# Antibody variants against bacterial metallothionein

The target is a bacterial metallothionein: MSMTTAILESTLTCPQCGHARQETMPTDACQFFYECERCKTVLSPKAGDCCVFCSYGTVKCPPMQAQRGCCG

The starting antibody Fv, numbered sequentially along each chain: VH: QVQLQQSGPRLVRPSQTLSLTCAISGDSITSSNVMWSWIRQSPSRGLEWLGRTKVSGFGYDDYAVSVKSRITVNPDTSRNQFTLQLNSVTPEDTALYYCARLYYEELIVTFYFDYWGQGTLVTVSS VL: QSALTQPASVSGSPGQSITISCTGTSSGTVAFNYLSWYQQHPDKAPKVLLYEVTKRPSGVSSRFSGSKSGNTASLTISGLQAEDQADYHCSSLLKNQIQVFGGGTKLTVL

Structure prediction before any mutation:
Amino acid sequence: MSMTTAILESTLTCPQCGHARQETMPTDACQFFYECERCKTVLSPKAGDCCVFCSYGTVKCPPMQAQRGCCG
Amino acid sequence: QVQLQQSGPRLVRPSQTLSLTCAISGDSITSSNVMWSWIRQSPSRGLEWLGRTKVSGFGYDDYAVSVKSRITVNPDTSRNQFTLQLNSVTPEDTALYYCARLYYEELIVTFYFDYWGQGTLVTVSS
Amino acid sequence: QSALTQPASVSGSPGQSITISCTGTSSGTVAFNYLSWYQQHPDKAPKVLLYEVTKRPSGVSSRFSGSKSGNTASLTISGLQAEDQADYHCSSLLKNQIQVFGGGTKLTVL
């Protein structure tokens, strides 16, 4: 098991309908828009967050895990 | 009133870099709830989204798969403008290029392009 | 081919209603609840007509209305006028979080 590898799996919970889905996060970009598969609401991050995984996921996106800041 | 004013060359040789500028007036490039985008139009492909950048808070960029290896959208906050750079152009990059503002709502996203530049016809030819 | 398909052209007479369709061609990858429509007159930039399928920005006539069913969104123009002659484009997010436009529809008013 890699001790330095970013966690790529996150469970994203839709704030509108409560649906949770495990997603594989992009490693080289921040995902800003996300469509909930259940209610079809398109989400964007909360104020102060750079991506939907930071706002609604169980782990931060890979750039944030690496302490590079979101999207860079 | 928000206005997007485009500038840049109208003729580019194959293999060179296409570079266009979009100057923003009546708004700030750092405004929240907006992203700054490039879209092109040709008779054969219609409107084609190329990419976008968000400057407020944390940075954010995303690009169309078809151009992702060749494109950069660069914000310049000191001049309140953003640029398109498209490397290694071919005649298939000949198009009318627009910059546009994408408006969106947080949480329950509503998004659309509410302001557009005037368009710049770029011809890629020997 | 775009992930959104529109008819290449439609026509109608003044006073009639016409409908322009925008259909997803990929298996459920377009966010149809957030589809927008743009009107483009010759030599002009596109202008937003509708967003979130049915909503009109300030200044857009109520003659323009939208709906959706399944993988198809529709723009309806009632009381057709000569000034409605233009190109019409739909747009939304593709599931991989990029934006797409339909191929566009040329409306001719006869």

Every structure and binding outcome here is a computer prediction, not a measurement.

## Heavy CDR3 and the light-chain loops

Q: In the starting design, heavy Leu107 touches target Tyr56 and hydrogen-bonds through its backbone to target Ser44. Glutamate in place of Leu107 would impair recognition of the target. True?

A: Not true; predicted recognition improves. Glu107 adds a backbone-to-backbone bond with target Ser44 and rests against target Lys46, whose positive charge probably suits it. This variant becomes the reference, the best design so far, which each trial builds on and is compared with.

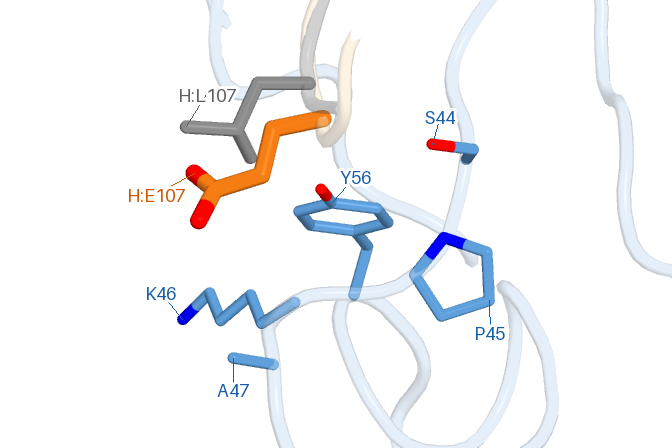
Glutamate in place of heavy Leu107 near target Ser44, Lys46 and Tyr56, with the old side chain gray, the new orange and the target blue. Only one of the repeated predictions is pictured each time, with dashes for its possible hydrogen bonds; only those that persist from model to model count as bonds in the text.

Q: Light Leu93 touches target Phe33, while light Asn96 touches target Phe33 and Tyr34 and hydrogen-bonds to the target's Glu35 backbone. With histidine in place of Leu93 and aspartate in place of Asn96, does the variant hold on more tightly?

A: Seemingly not; its modelled grip loosens, and the reference stays. His93 moves to target Val42, and Asp96 makes no lasting contact. These more polar residues may be poor neighbours for the target's Phe33 ring.

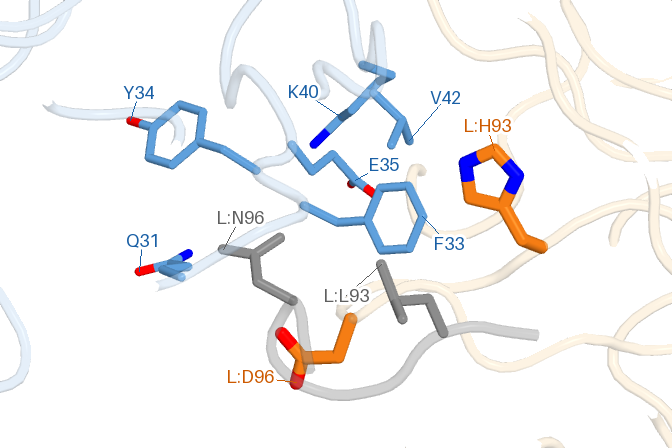
Histidine in place of light Leu93 and aspartate in place of light Asn96, near target Phe33, Glu35 and Val42.

Q: Heavy Val109 nestles among target Phe33, Val42, Leu43 and Ser44, pairing its backbone with that of Val42. Does the antibody bind better with phenylalanine in place of Val109?

A: No, predicted binding is far worse, and valine stays. The variant cannot be placed reliably on the target, so its contacts are unknown. The ring is probably too large for the site.

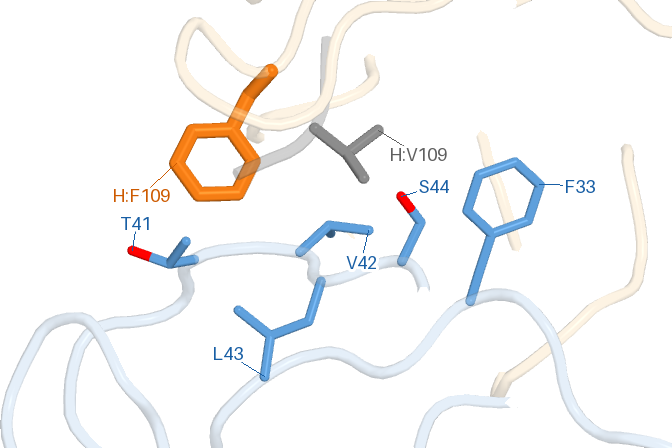
Phenylalanine in place of heavy Val109, laid onto the reference's pose near target Phe33, Val42 and Leu43.

Q: Heavy Phe111 grazes target Phe33 and Val42; light Tyr34 touches target Thr41 and Val42, hydrogen-bonding to the latter's backbone. Would leucine in place of Phe111 and threonine in place of light Tyr34 be a step backward?

A: No, a predicted step forward, and both changes enter the reference. Leu111 settles against target Phe33, Thr34 still touches target Val42, and light Asn33 gains a hydrogen bond to the target's Lys40 backbone. Smaller side chains may let the loops seat better, though neither change is tested alone.

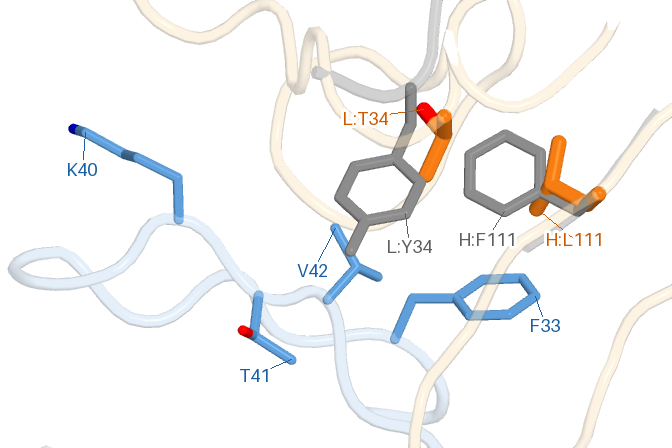
Leucine in place of heavy Phe111 and threonine in place of light Tyr34, near target Phe33, Thr41 and Val42.

## Across the heavy and light loops

Q: Heavy Phe58 lies against target Asp49, Cys50 and Cys70, and light Leu93 against target Phe33. Can you tell me whether leucine in place of Phe58 and alanine in place of Leu93 damage the interface?

A: Yes, binding is expected to suffer, and neither is kept. Ala93 still reaches target Phe33, but Leu58 has no stable contact, and heavy Met35 and Lys54 leave target Phe32. The aromatic ring may help anchor this side of the antibody.

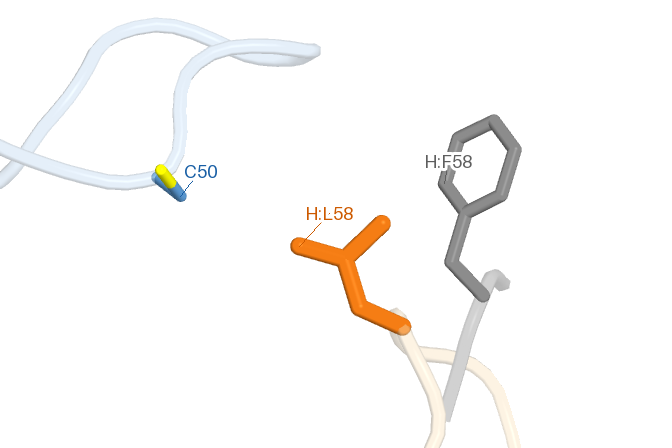
Leucine in place of heavy Phe58 near target Cys50, with the old binder laid onto the new pose.

Q: Heavy Glu106 skims target Ser44 through Ala47, and heavy Ile108 touches target Thr41. Glycine in place of Glu106 and valine in place of Ile108 would impair recognition. True?

A: True, predicted recognition is impaired, and the reference stands. Val108 keeps target Thr41, and the Gly106 backbone bonds to target Ser44, but heavy Glu107 loses one of its bonds there. Glycine may loosen the loop, or valine may cover less surface.

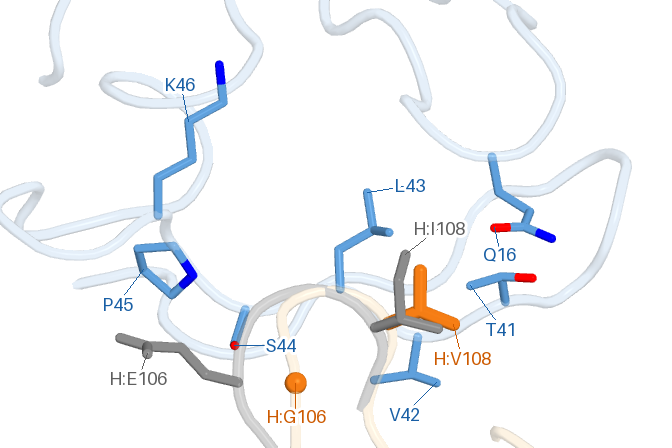
Glycine in place of heavy Glu106 and valine in place of heavy Ile108, near target Thr41 and Ser44.

Q: Heavy Met35 touches target Phe32 and Phe33, and heavy Val109 pairs with the target's Val42 backbone. With leucine in place of Met35 and proline in place of Val109, does the variant hold on more tightly?

A: Seemingly not; its computed grip loosens greatly, and both are dropped. Leu35 loses target Phe32, while Pro109 loses target Phe33 and the backbone bond. Proline has no amide hydrogen to donate, which probably contributes.

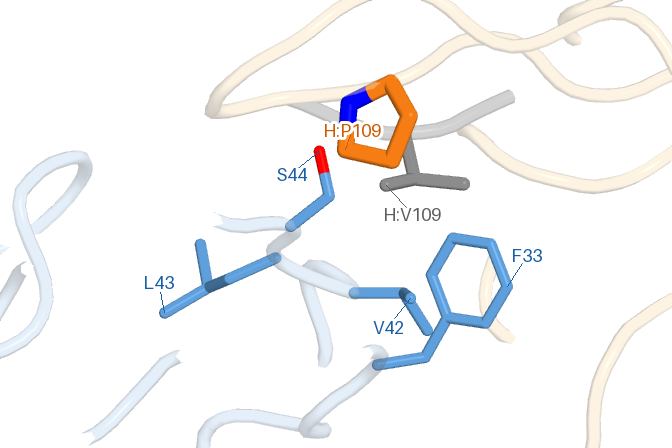
Proline in place of heavy Val109, near target Phe33, Val42, Leu43 and Ser44.

Q: Heavy Tyr104 touches target Phe32, and light Thr34 touches target Val42. Does the antibody bind better with phenylalanine in place of Tyr104 and glutamate in place of Thr34?

A: No, predicted binding is about the same, so the reference stays. Both new residues keep those contacts, although heavy Leu111 slips off target Phe33. The tyrosine hydroxyl seems dispensable in this setting.

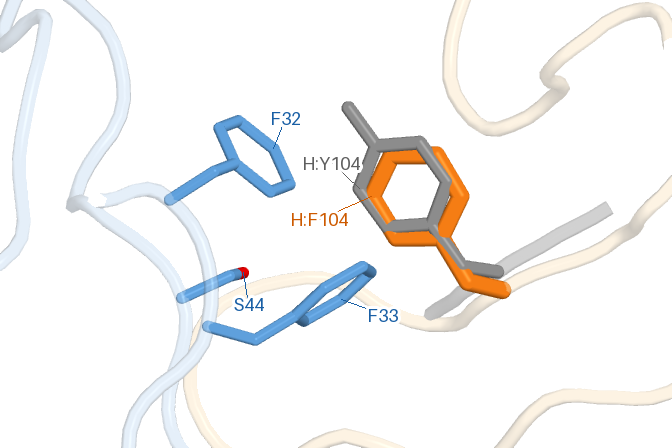
Phenylalanine in place of heavy Tyr104, near target Phe32, Phe33 and Ser44.

Q: Heavy Met35 meets target Phe32 and Phe33, and light Asn33 hydrogen-bonds to the target's Lys40 backbone. Would valine in place of Met35 and glutamate in place of Asn33 be a step backward?

A: Yes, modelled binding worsens sharply, and neither is kept. Val35 has no lasting contact, Glu33 touches target Lys40 without the bond, and heavy Phe58 shifts from target Asp49 and Cys50 to Phe32 and Phe33. Either change might unsettle the fit.

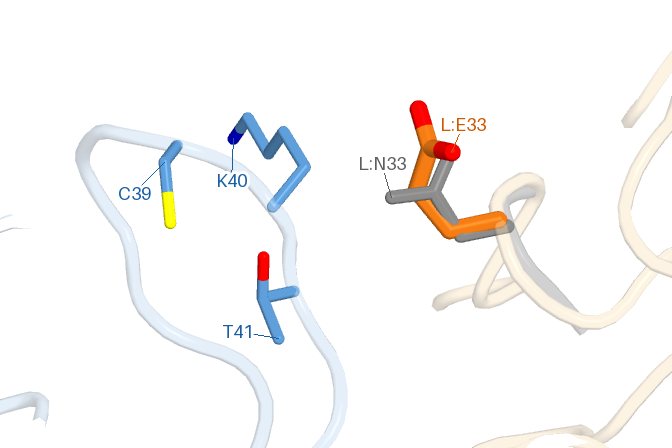
Glutamate in place of light Asn33, near target Cys39, Lys40 and Thr41.

Q: Heavy Lys54 touches target Phe32, and heavy Val109 touches target Phe33 and Val42 through Ser44. Can you tell me whether tryptophan in place of Lys54 and glutamate in place of Val109 damage the interface?

A: Yes, binding is expected to suffer badly, and the reference stands. Trp54 keeps target Phe32. Glu109 touches target Thr41 and bonds to the Val42 backbone but loses Phe33, Leu43 and Ser44. A charge probably fits poorly in this largely hydrophobic spot.

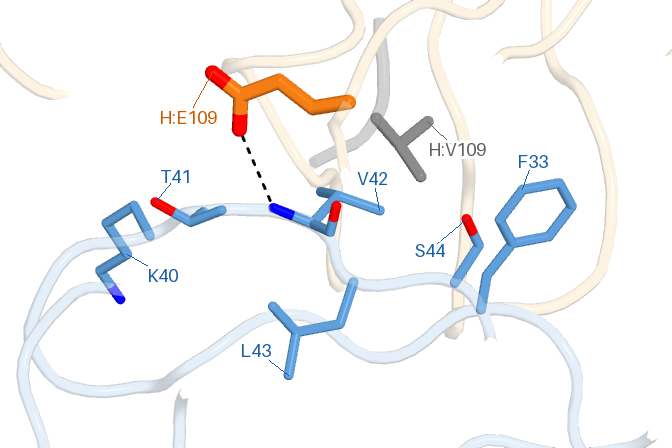
Glutamate in place of heavy Val109, near target Phe33, Thr41 and Val42.

Q: Heavy Tyr104 rests on target Phe32. Lysine in place of Tyr104 would impair recognition. True?

A: True, computed recognition is impaired, and tyrosine stays. Lys104 touches both target Phe32 and Phe33, while heavy Tyr60 leaves Phe32. These target rings probably prefer an aromatic neighbour to a flexible, charged one.

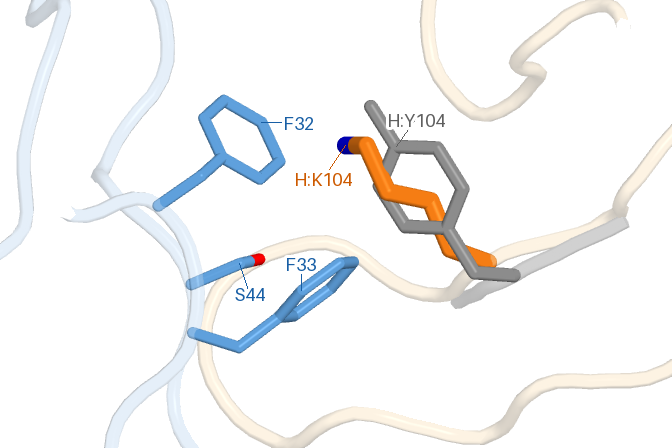
Lysine in place of heavy Tyr104, near target Phe32, Phe33 and Ser44.

## Heavy CDR2 and the neighbouring loops

Q: Heavy Lys54 touches target Phe32, and heavy Tyr60 touches target Cys30 and Phe32. With arginine in place of Lys54 and isoleucine in place of Tyr60, does the variant hold on more tightly?

A: Seemingly not; its predicted grip stays similar, and the reference is unchanged. Ile60 loses target Cys30, but both new residues meet target Phe32, which may be the more useful contact.

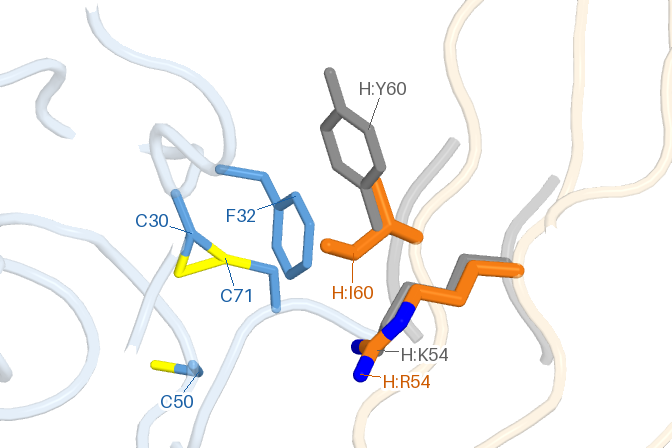
Arginine in place of heavy Lys54 and isoleucine in place of heavy Tyr60, near target Cys30 and Phe32.

Q: Heavy Met35 contacts target Phe32 and Phe33, and heavy Ile108 contacts target Thr41. Does the antibody bind better with leucine in place of Met35 and valine in place of Ile108?

A: No, modelled binding is far worse, and both are dropped. Val108 adds target Gln16, but Leu35 loses target Phe32, and heavy Phe58 leaves target Asp49 and Cys50. That wider shift may account for the decline.

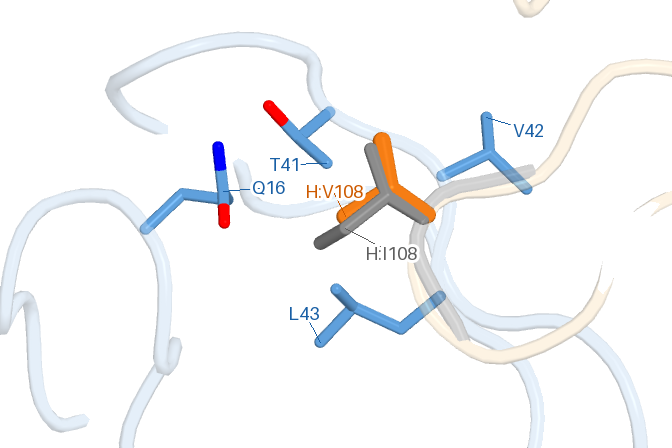
Valine in place of heavy Ile108, near target Gln16 and Thr41.

Q: Heavy Phe58 touches target Asp49, Cys50 and Cys70, and heavy Tyr60 touches target Cys30 and Phe32. Would tyrosine in place of Phe58 and arginine in place of Tyr60 be a step backward?

A: No, the prediction is more like standing still, and the reference stays. Tyr58 keeps both target cysteines, while Arg60 only brushes target Ala29 and Cys30. A ring seems to matter more at heavy 58 than at 60.

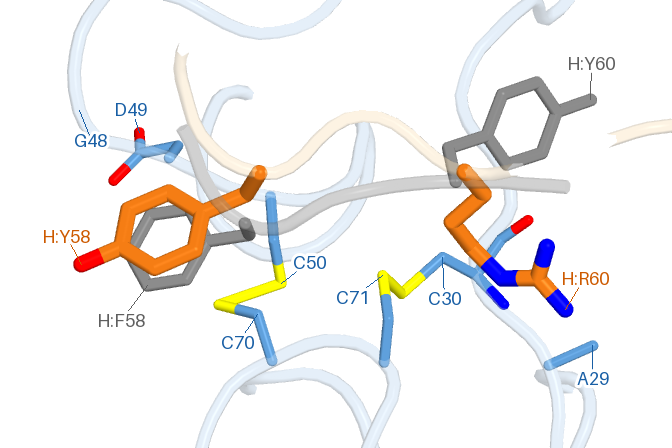
Tyrosine in place of heavy Phe58 and arginine in place of heavy Tyr60, near target Cys30, Cys50 and Cys70.

Q: Heavy Met35 touches target Phe32 and Phe33, and heavy Lys54 shares Phe32. Can you tell me whether leucine in place of each damages the interface?

A: No, binding is expected to hold about level, leaving the reference unchanged. Leu54 keeps target Phe32, and Leu35 merely grazes target Phe33. New contacts may compensate: heavy Arg52 meets target Phe33, and light Gln97 bonds to the target's backbone at Cys30 and Phe33.

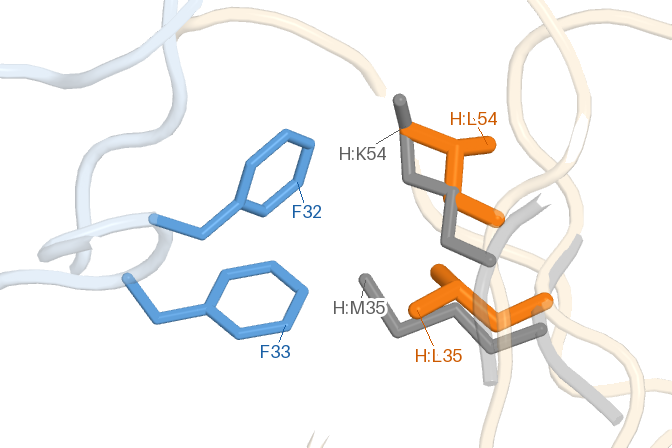
Leucine in place of both heavy Met35 and heavy Lys54, near target Phe32 and Phe33.

Q: Heavy Lys54 lies against target Phe32, and light Phe32 scarcely reaches target Glu35. Tryptophan in place of Lys54 and tyrosine in place of light Phe32 would impair recognition. True?

A: Not true; predicted recognition improves, and both changes enter the reference. Trp54 rests on target Phe32, light Tyr32 remains peripheral, and heavy Tyr104 gains a hydrogen bond to target Ser44. Tryptophan's broad ring may suit the target's phenylalanine, though the gain belongs to the pair.

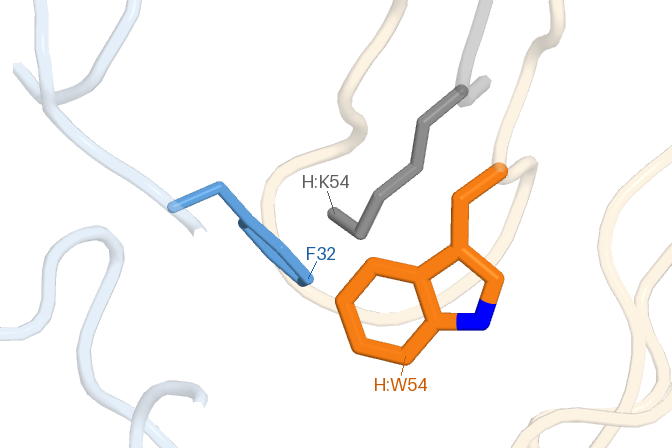
Tryptophan in place of heavy Lys54, near target Phe32.

Q: Heavy Glu107 bonds to target Ser44 and touches target Lys46; heavy Val109 touches target Phe33 and Val42 through Ser44. With valine in place of Glu107 and methionine in place of Val109, does the variant hold on more tightly?

A: Seemingly not; its computed grip is far looser, and neither is kept. The backbone bonds survive and Met109 keeps its predecessor's contacts, but Val107 loses target Lys46, and heavy Tyr60 leaves target Phe32 and Phe33. Lost charge pairing or crowding may contribute, though the contacts do not fully explain so large a drop.

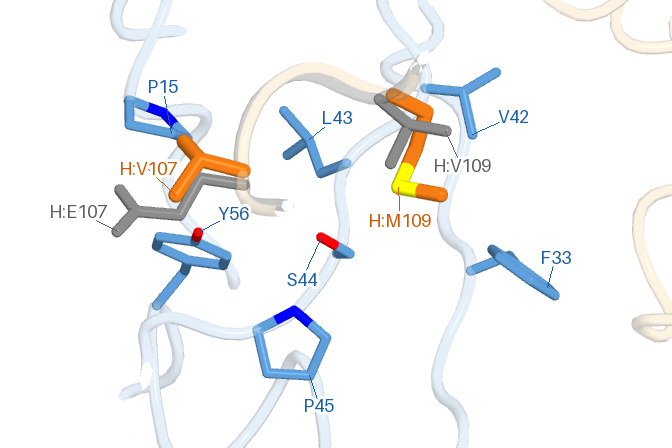
Valine in place of heavy Glu107 and methionine in place of heavy Val109, near target Phe33, Val42 and Ser44.

## The whole interface

The best design has tryptophan in place of heavy Lys54, glutamate in place of heavy Leu107, leucine in place of heavy Phe111, tyrosine in place of light Phe32 and threonine in place of light Tyr34. It is predicted to bind far better than the start, with a confidently modelled interface.

Its sequence: VH: QVQLQQSGPRLVRPSQTLSLTCAISGDSITSSNVMWSWIRQSPSRGLEWLGRTWVSGFGYDDYAVSVKSRITVNPDTSRNQFTLQLNSVTPEDTALYYCARLYYEEEIVTLYFDYWGQGTLVTVSS VL: QSALTQPASVSGSPGQSITISCTGTSSGTVAYNTLSWYQQHPDKAPKVLLYEVTKRPSGVSSRFSGSKSGNTASLTISGLQAEDQADYHCSSLLKNQIQVFGGGTKLTVL

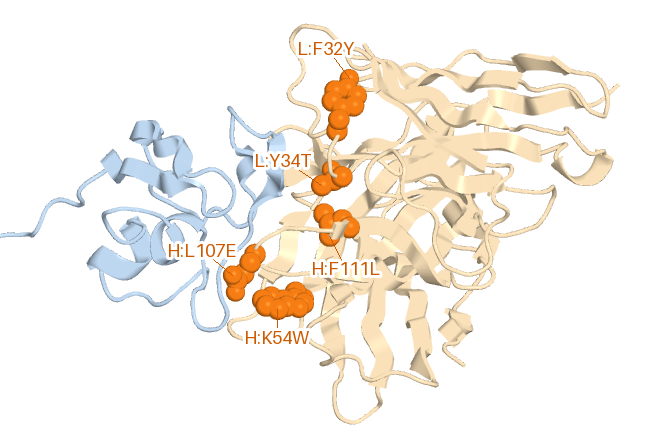
The final complex, with the target pale blue, the binder pale orange and side chains that differ from the start as orange spheres.

The predictions favor a binder that covers target Phe32 and Phe33 with aromatic or hydrophobic side chains, here heavy Met35, Trp54, Tyr60, Tyr104 and Leu111 and light Leu93. They also favor backbone pairing with target Val42 and Ser44, using a compact valine at heavy 109 and a glutamate at heavy 107 beside target Lys46. Paired changes suggest keeping an aromatic ring at heavy 58 against target Cys50 and Cys70, isoleucine at heavy 108, and hydrogen-bonding asparagines at light 33 and 96. Heavy 54 and 60 and light 34 appear more tolerant.

Above all, the predictions argue against bulk, charge or proline at heavy 109, since every variant lacking that valine fares far worse, although only phenylalanine is tested alone. They also disfavor lysine at heavy 104 and changes that pull heavy Phe58 off target Cys50. Replacing heavy Met35 looks risky, though leucine is tolerated there alongside leucine at heavy 54.